# Side-chain choices in a minibinder against a bacterial DUF1285 protein

The target is a bacterial DUF1285 domain-containing protein, and the sequence used here may be just one domain of it. Its binding site combines a helix, several strands and nearby loops, with a mix of hydrophobic, polar and charged side chains.

Target sequence: MESELKEMIIPKEDALFWLDKNGVWHGENGKFEHPKIIRHFNASIKKDDMGYHLCQPREGFLEKVYFTYEDTALFVIDIIEEKDAQLTLLLSTREPLILEPGQLYTCNDNLYVQTPEHCIKFSQRALVKISAFLEDDGENLCLDLGGVLHEIPEKDVCNSGQ

Starting binder, 87 residues: MSVEEHARAFATGEGAREAYEYIRRNIRGILFWEQRVIQEMLLYYLKKAESEGRKELAELVKELAEFVEGVLDEEFALQKERKRKYG

A model of the two together, with the target as the first chain:
Amino acid sequence: MESELKEMIIPKEDALFWLDKNGVWHGENGKFEHPKIIRHFNASIKKDDMGYHLCQPREGFLEKVYFTYEDTALFVIDIIEEKDAQLTLLLSTREPLILEPGQLYTCNDNLYVQTPEHCIKFSQRALVKISAFLEDDGENLCLDLGGVLHEIPEKDVCNSGQ
Amino acid sequence: MSVEEHARAFATGEGAREAYEYIRRNIRGILFWEQRVIQEMLLYYLKKAESEGRKELAELVKELAEFVEGVLDEEFALQKERKRKYG
């Protein structure tokens, strides 16, 4: 249904905002500080063939504003431990994502999830929370879920999905 | 000058009345996501003016921020109606 609306496309060079490597929005005056505005920006992030954008339905068209981001456009902001030795990741869009351990990797001391469509960076808060499930055996970082260890590879070159 | 460039007048207060009138007149004609950036800027300048004890500037910026919020609230109400109608 949304695919039937005309699209107003604003390229990232014309956007008045951008997303830094820590998931903080920036505008004319520096960092966004107002939670309602920040929440709405994060909840509106979408991706299509041209990349990540903020999408707003308007009367008769979709307003799509593409934006610059320094590392990833999506972040893990919280971790929910499920009863069946499964972790659910809460994304910056507030959408849940069931963690597939094989999708994890580290790069430059950051933790990422690589899905088919997205590269998602753990926020500092989420990294602290998942650390309770991490084991370091001296050579490899592993995720311990229900006693089963899943090796987390380290990449020398970050693949941020840009 | 763009709406965001006019908003910079609130940093010092010089030209603030002119900026207020320009933004009030033009805010509905810019992008939704730009309206959000203007809202963020106005809230920033309001906090600054209050911390500096500039009561008249703070009141002017507050009035404009409330107006812009009203414009955005109108758009949210329309968005909810469009979602309900189209699923």

Every structure and outcome here is computed, and none comes from a binding experiment. Each step makes one substitution in the reference, meaning the best design so far.

## Step 1: Y44K

Y44K, in binder helix 3, reduces predicted binding. The tyrosine rests against target N29, whereas lysine hydrogen-bonds to the backbone of target N29, G30 and K31 and touches E33. Those bonds may not repay the loss of a broad ring and the cost of ordering a flexible chain. Y44 stays.

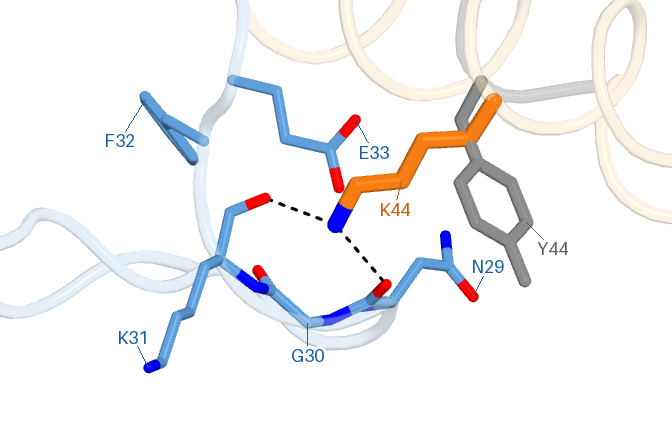
Y44K beside target N29 through E33, with the old side chain in gray, the new one in orange and target residues in blue. Each close-up shows one of several predicted models, with close polar atoms joined by dashes; the discussion ignores those that don't recur across predictions.

## Step 2: E40L

With E40L, also in helix 3, predicted binding is sharply reduced. The glutamate lies against target F32 and H34 and hydrogen-bonds to H34 and the E33 backbone. Leucine touches target F32 and I37 but cannot make those bonds, which probably explains the loss. E40 is retained.

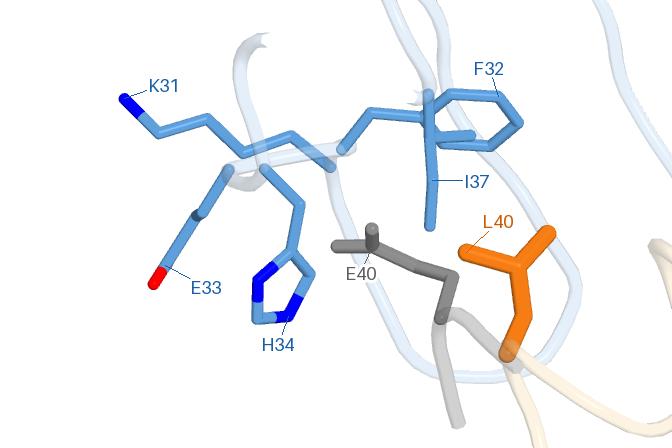
E40L with target K31, F32, E33, H34 and I37.

## Step 3: W33Y

W33Y, near the start of helix 3, improves predicted binding. Tryptophan spreads across target F17, H40, F41, S44, L54, C55, Q56, E63 and V65. Tyrosine keeps F17, V65 and the backbone hydrogen bond to E63, and newly reaches target I10 and L16.

The smaller ring seems to suit this hydrophobic patch, so a longer contact list need not mean a better fit. This design becomes the reference.

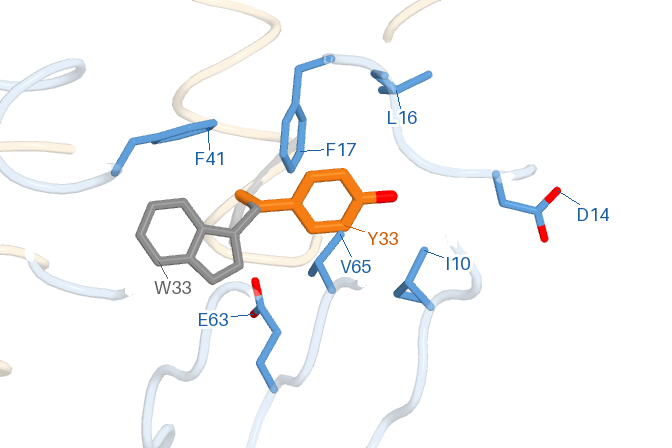
W33Y among target I10, D14, L16, F17, F41, E63 and V65.

## Step 4: E4M

Predicted binding is improved by E4M, in binder helix 1. Glutamate only grazes target L16, while methionine settles against it. A flexible nonpolar chain is plausibly a better neighbor for leucine than a carboxylate that prefers water. The reference now carries M4 and Y33.

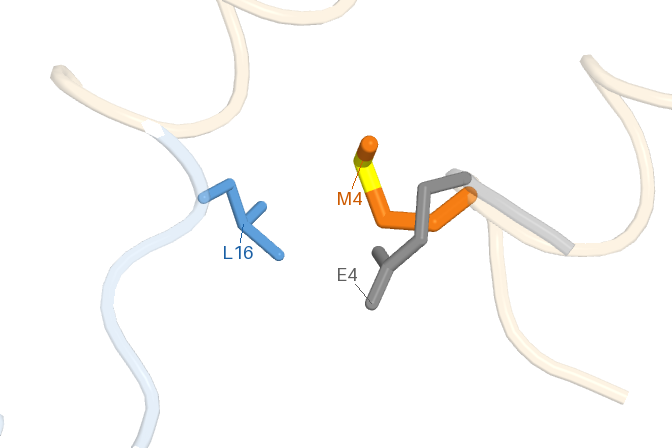
E4M next to target L16.

## Step 5: K83R

K83R, in binder helix 4, leaves predicted binding essentially unchanged. Lysine has no lasting contact with the target, and arginine finds a hydrogen bond to target S44. At the edge of an interface, such a bond may merely replace one to water. K83 stays.

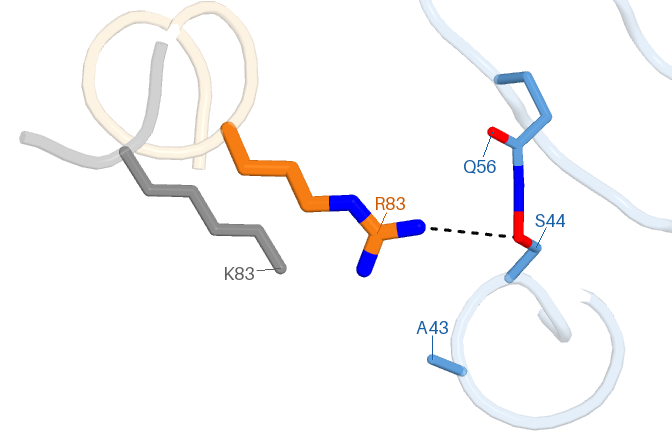
K83R near target A43, S44 and Q56, with the old binder overlaid on the new pose.

## Step 6: K85R

For K85R, near the end of helix 4, predicted binding is about the same. Neither side chain engages the target consistently, and the charge is conserved. A salt bridge appears between binder R82 and target E59, without evident benefit. The substitution is not kept.

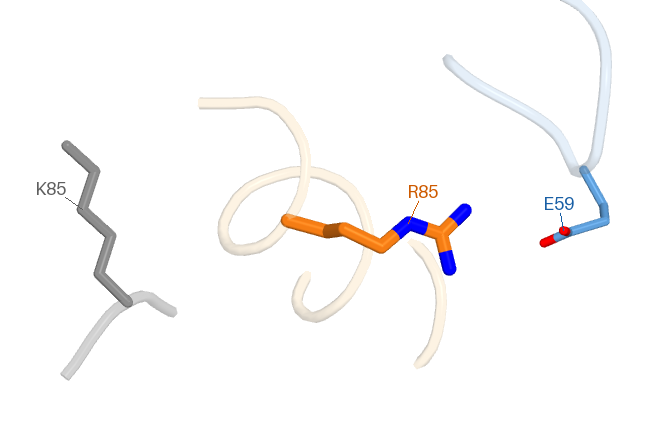
K85R and target E59, with the old binder overlaid on the new pose.

## Step 7: E69N

E69N, earlier in helix 4, greatly reduces predicted binding. In the reference, the glutamate hydrogen-bonds to target H34, and in the starting design it forms a salt bridge with target K36. The shorter, neutral asparagine holds no contact with the target, suggesting that reach, charge or both matter. E69 is retained.

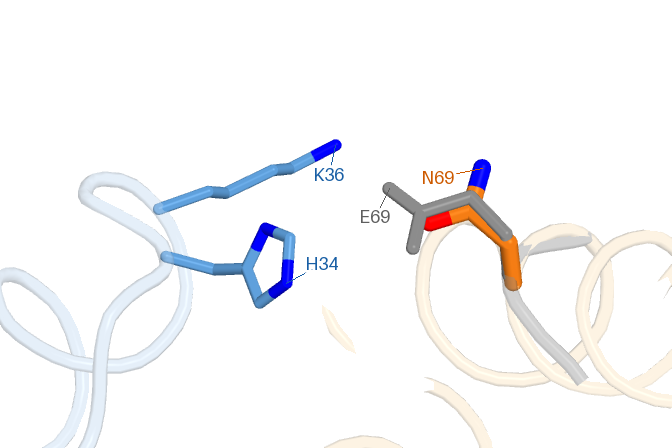
E69N near target H34 and K36.

## Step 8: E69S

Predicted binding is strongly reduced with E69S. Serine also loses the bond to target H34. Elsewhere, binder F76 leaves target K36, and binder Y33 trades target I10 for F41, S44 and L54. As with asparagine, a short polar group seems unable to replace glutamate, though neither variant separates length from charge. The reference stands.

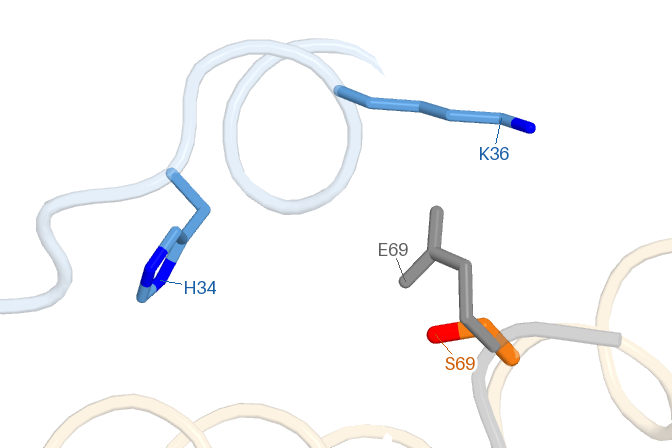
E69S near target H34 and K36.

## Step 9: Y33I

Y33I brings a large reduction in predicted binding. Isoleucine keeps target F17, V65 and the backbone bond to E63, but gives up I10 and L16 for F41, L54 and Q56. Binder L31 also loses target F61. Hydrophobicity alone appears insufficient, perhaps because a short, branched chain cannot span the patch as tyrosine does. Y33 stays.

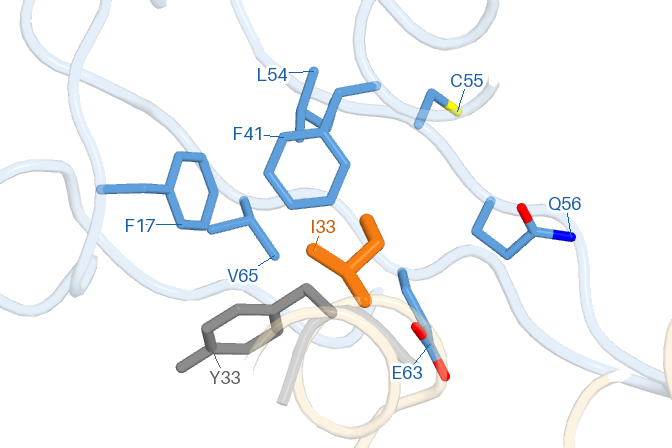
Y33I among target F17, F41, L54, C55, Q56, E63 and V65.

## Step 10: Q79N

With Q79N, in helix 4, predicted binding is effectively unchanged. Glutamine hydrogen-bonds to the backbone of target P57, while the shorter asparagine only brushes Q56 and P57. Binder R82 loses its own bond to that backbone but pairs with target E59, and binder K83 meets P57, so neighbors may be compensating. Q79 is kept.

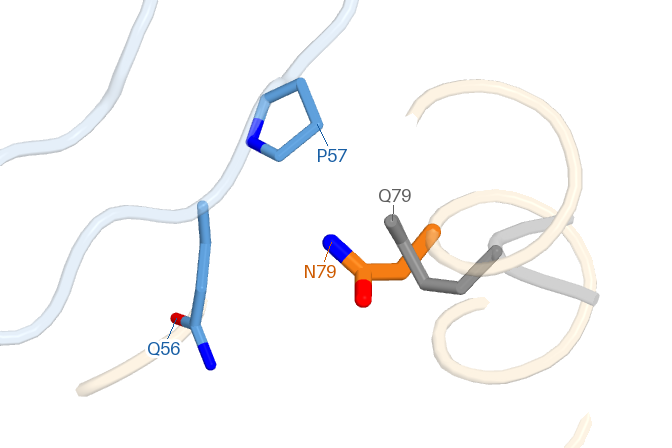
Q79N beside target Q56 and P57.

## Step 11: R82Y

R82Y, one turn further along helix 4, makes no clear difference to predicted binding. Arginine's hydrogen bond to the target P57 backbone gives way to a ring lying along P57, R58 and E59, and binder Y86 picks up target L5. This edge seems to accept either kind of contact. R82 remains in the reference.

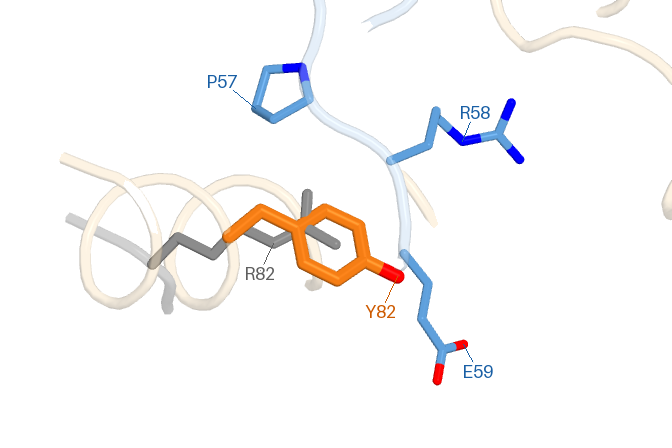
R82Y against target P57, R58 and E59, with the old binder overlaid on the new pose.

## Step 12: F32M

Predicted binding is practically unchanged by F32M, in binder helix 3. Both side chains lie against target Q56 and R58, and the backbone hydrogen bond to target E63 persists. Nonpolar bulk appears to be enough here, with or without a ring. The reference keeps phenylalanine.

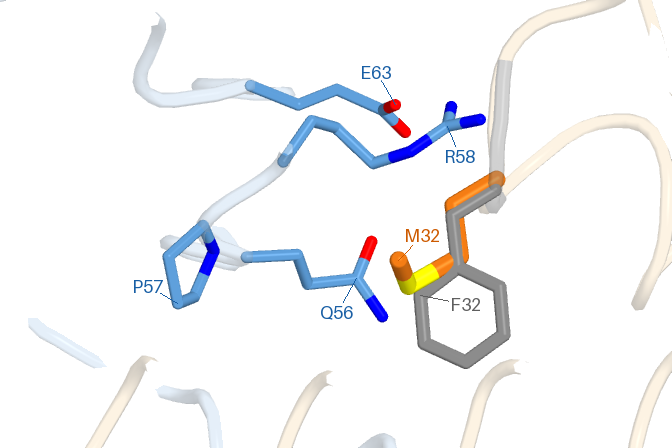
F32M with target Q56, P57, R58 and E63.

## Step 13: E40F

E40F reduces predicted binding by a wide margin. In the current reference, glutamate touches target F32 and I37 and hydrogen-bonds to the backbone of E33 and H34. Phenylalanine contacts target N29, K31 and F32 but makes neither bond. Together with the leucine result, this suggests that the loop needs a hydrogen-bond acceptor more than extra hydrophobic surface. E40 stays.

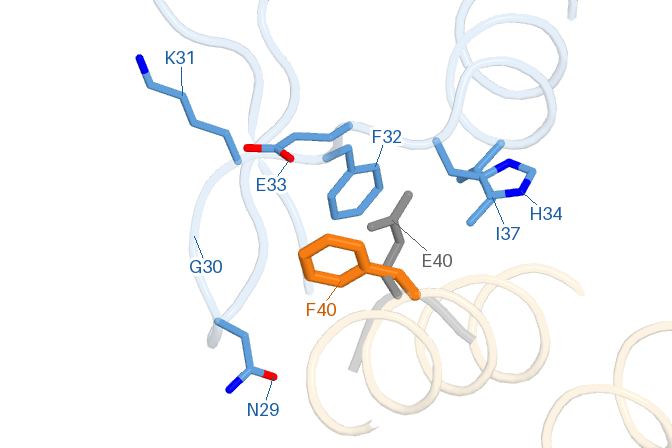
E40F beside target N29 through H34 and I37.

## Step 14: Y33L

Under Y33L, predicted binding is heavily reduced. Leucine keeps target V65 and the backbone bond to E63, but exchanges I10, L16 and F17 for L54 and Q56. Binder L31 also loses target M8 and F61. Of the residues tried at position 33, only tyrosine reaches I10 and L16, which may underlie its advantage. It is retained.

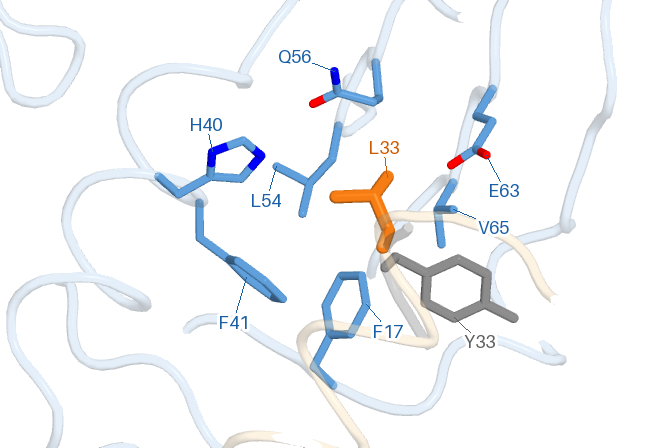
Y33L among target F17, H40, F41, L54, Q56, E63 and V65.

## Step 15: R36Q

R36Q, in helix 3, leads to improved predicted binding. Both side chains rest against target I37 and F41, but glutamine adds a hydrogen bond to target Q56. A neutral amide is probably easier to accommodate beside these hydrophobic residues than a bulky positive charge. Binder Q79 also gains contact with target H40 and P57, and binder R82 pairs with E59. This design becomes the reference.

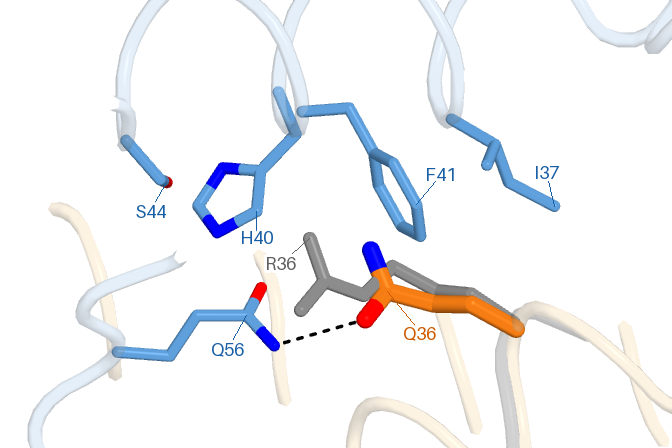
R36Q with target I37, H40, F41, S44 and Q56.

## The resulting design

The best design overall combines E4M, W33Y and R36Q. Its predicted binding is greatly improved over the start, and its interface is modelled with confidence.

Final sequence: MSVMEHARAFATGEGAREAYEYIRRNIRGILFYEQQVIQEMLLYYLKKAESEGRKELAELVKELAEFVEGVLDEEFALQKERKRKYG

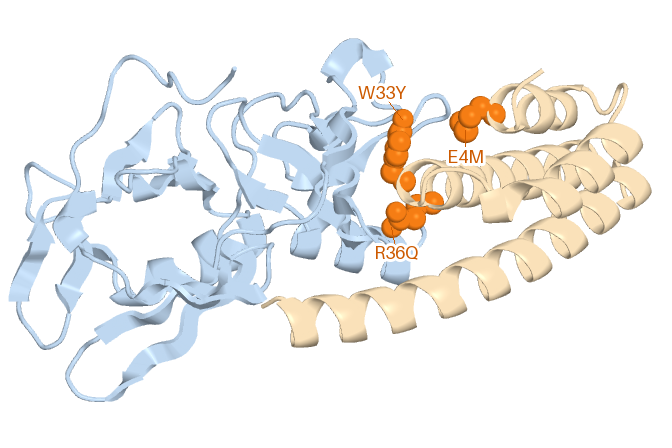
The final complex, with the target in pale blue, the binder in pale orange and side chains that differ from the start as orange spheres.

## What this target wants from a binder

The predictions favor tyrosine at binder position 33, covering target I10, L16, F17 and V65. Tryptophan does less well, and isoleucine and leucine are best avoided. Around it, they favor methionine at binder position 4 against target L16, and glutamine at 36, where it can touch target I37 and F41 while bonding to Q56. Each outperforms the charged residue it replaces.

The polar anchors are binder E40, bonded to the backbone of target E33 and H34, and binder E69, which meets target H34 and K36. The predictions favor keeping both, avoiding hydrophobic replacements at 40 and short neutral ones at 69. At binder position 44, they prefer tyrosine to lysine against target N29.

Binder position 32 accepts phenylalanine or methionine, and the substitutions tried at 79, 82, 83 and 85 barely move predicted binding. Overall, the models favor a well-fitted hydrophobic center flanked by glutamates that reach their partners, and give little reward for extra contacts at the far end of helix 4.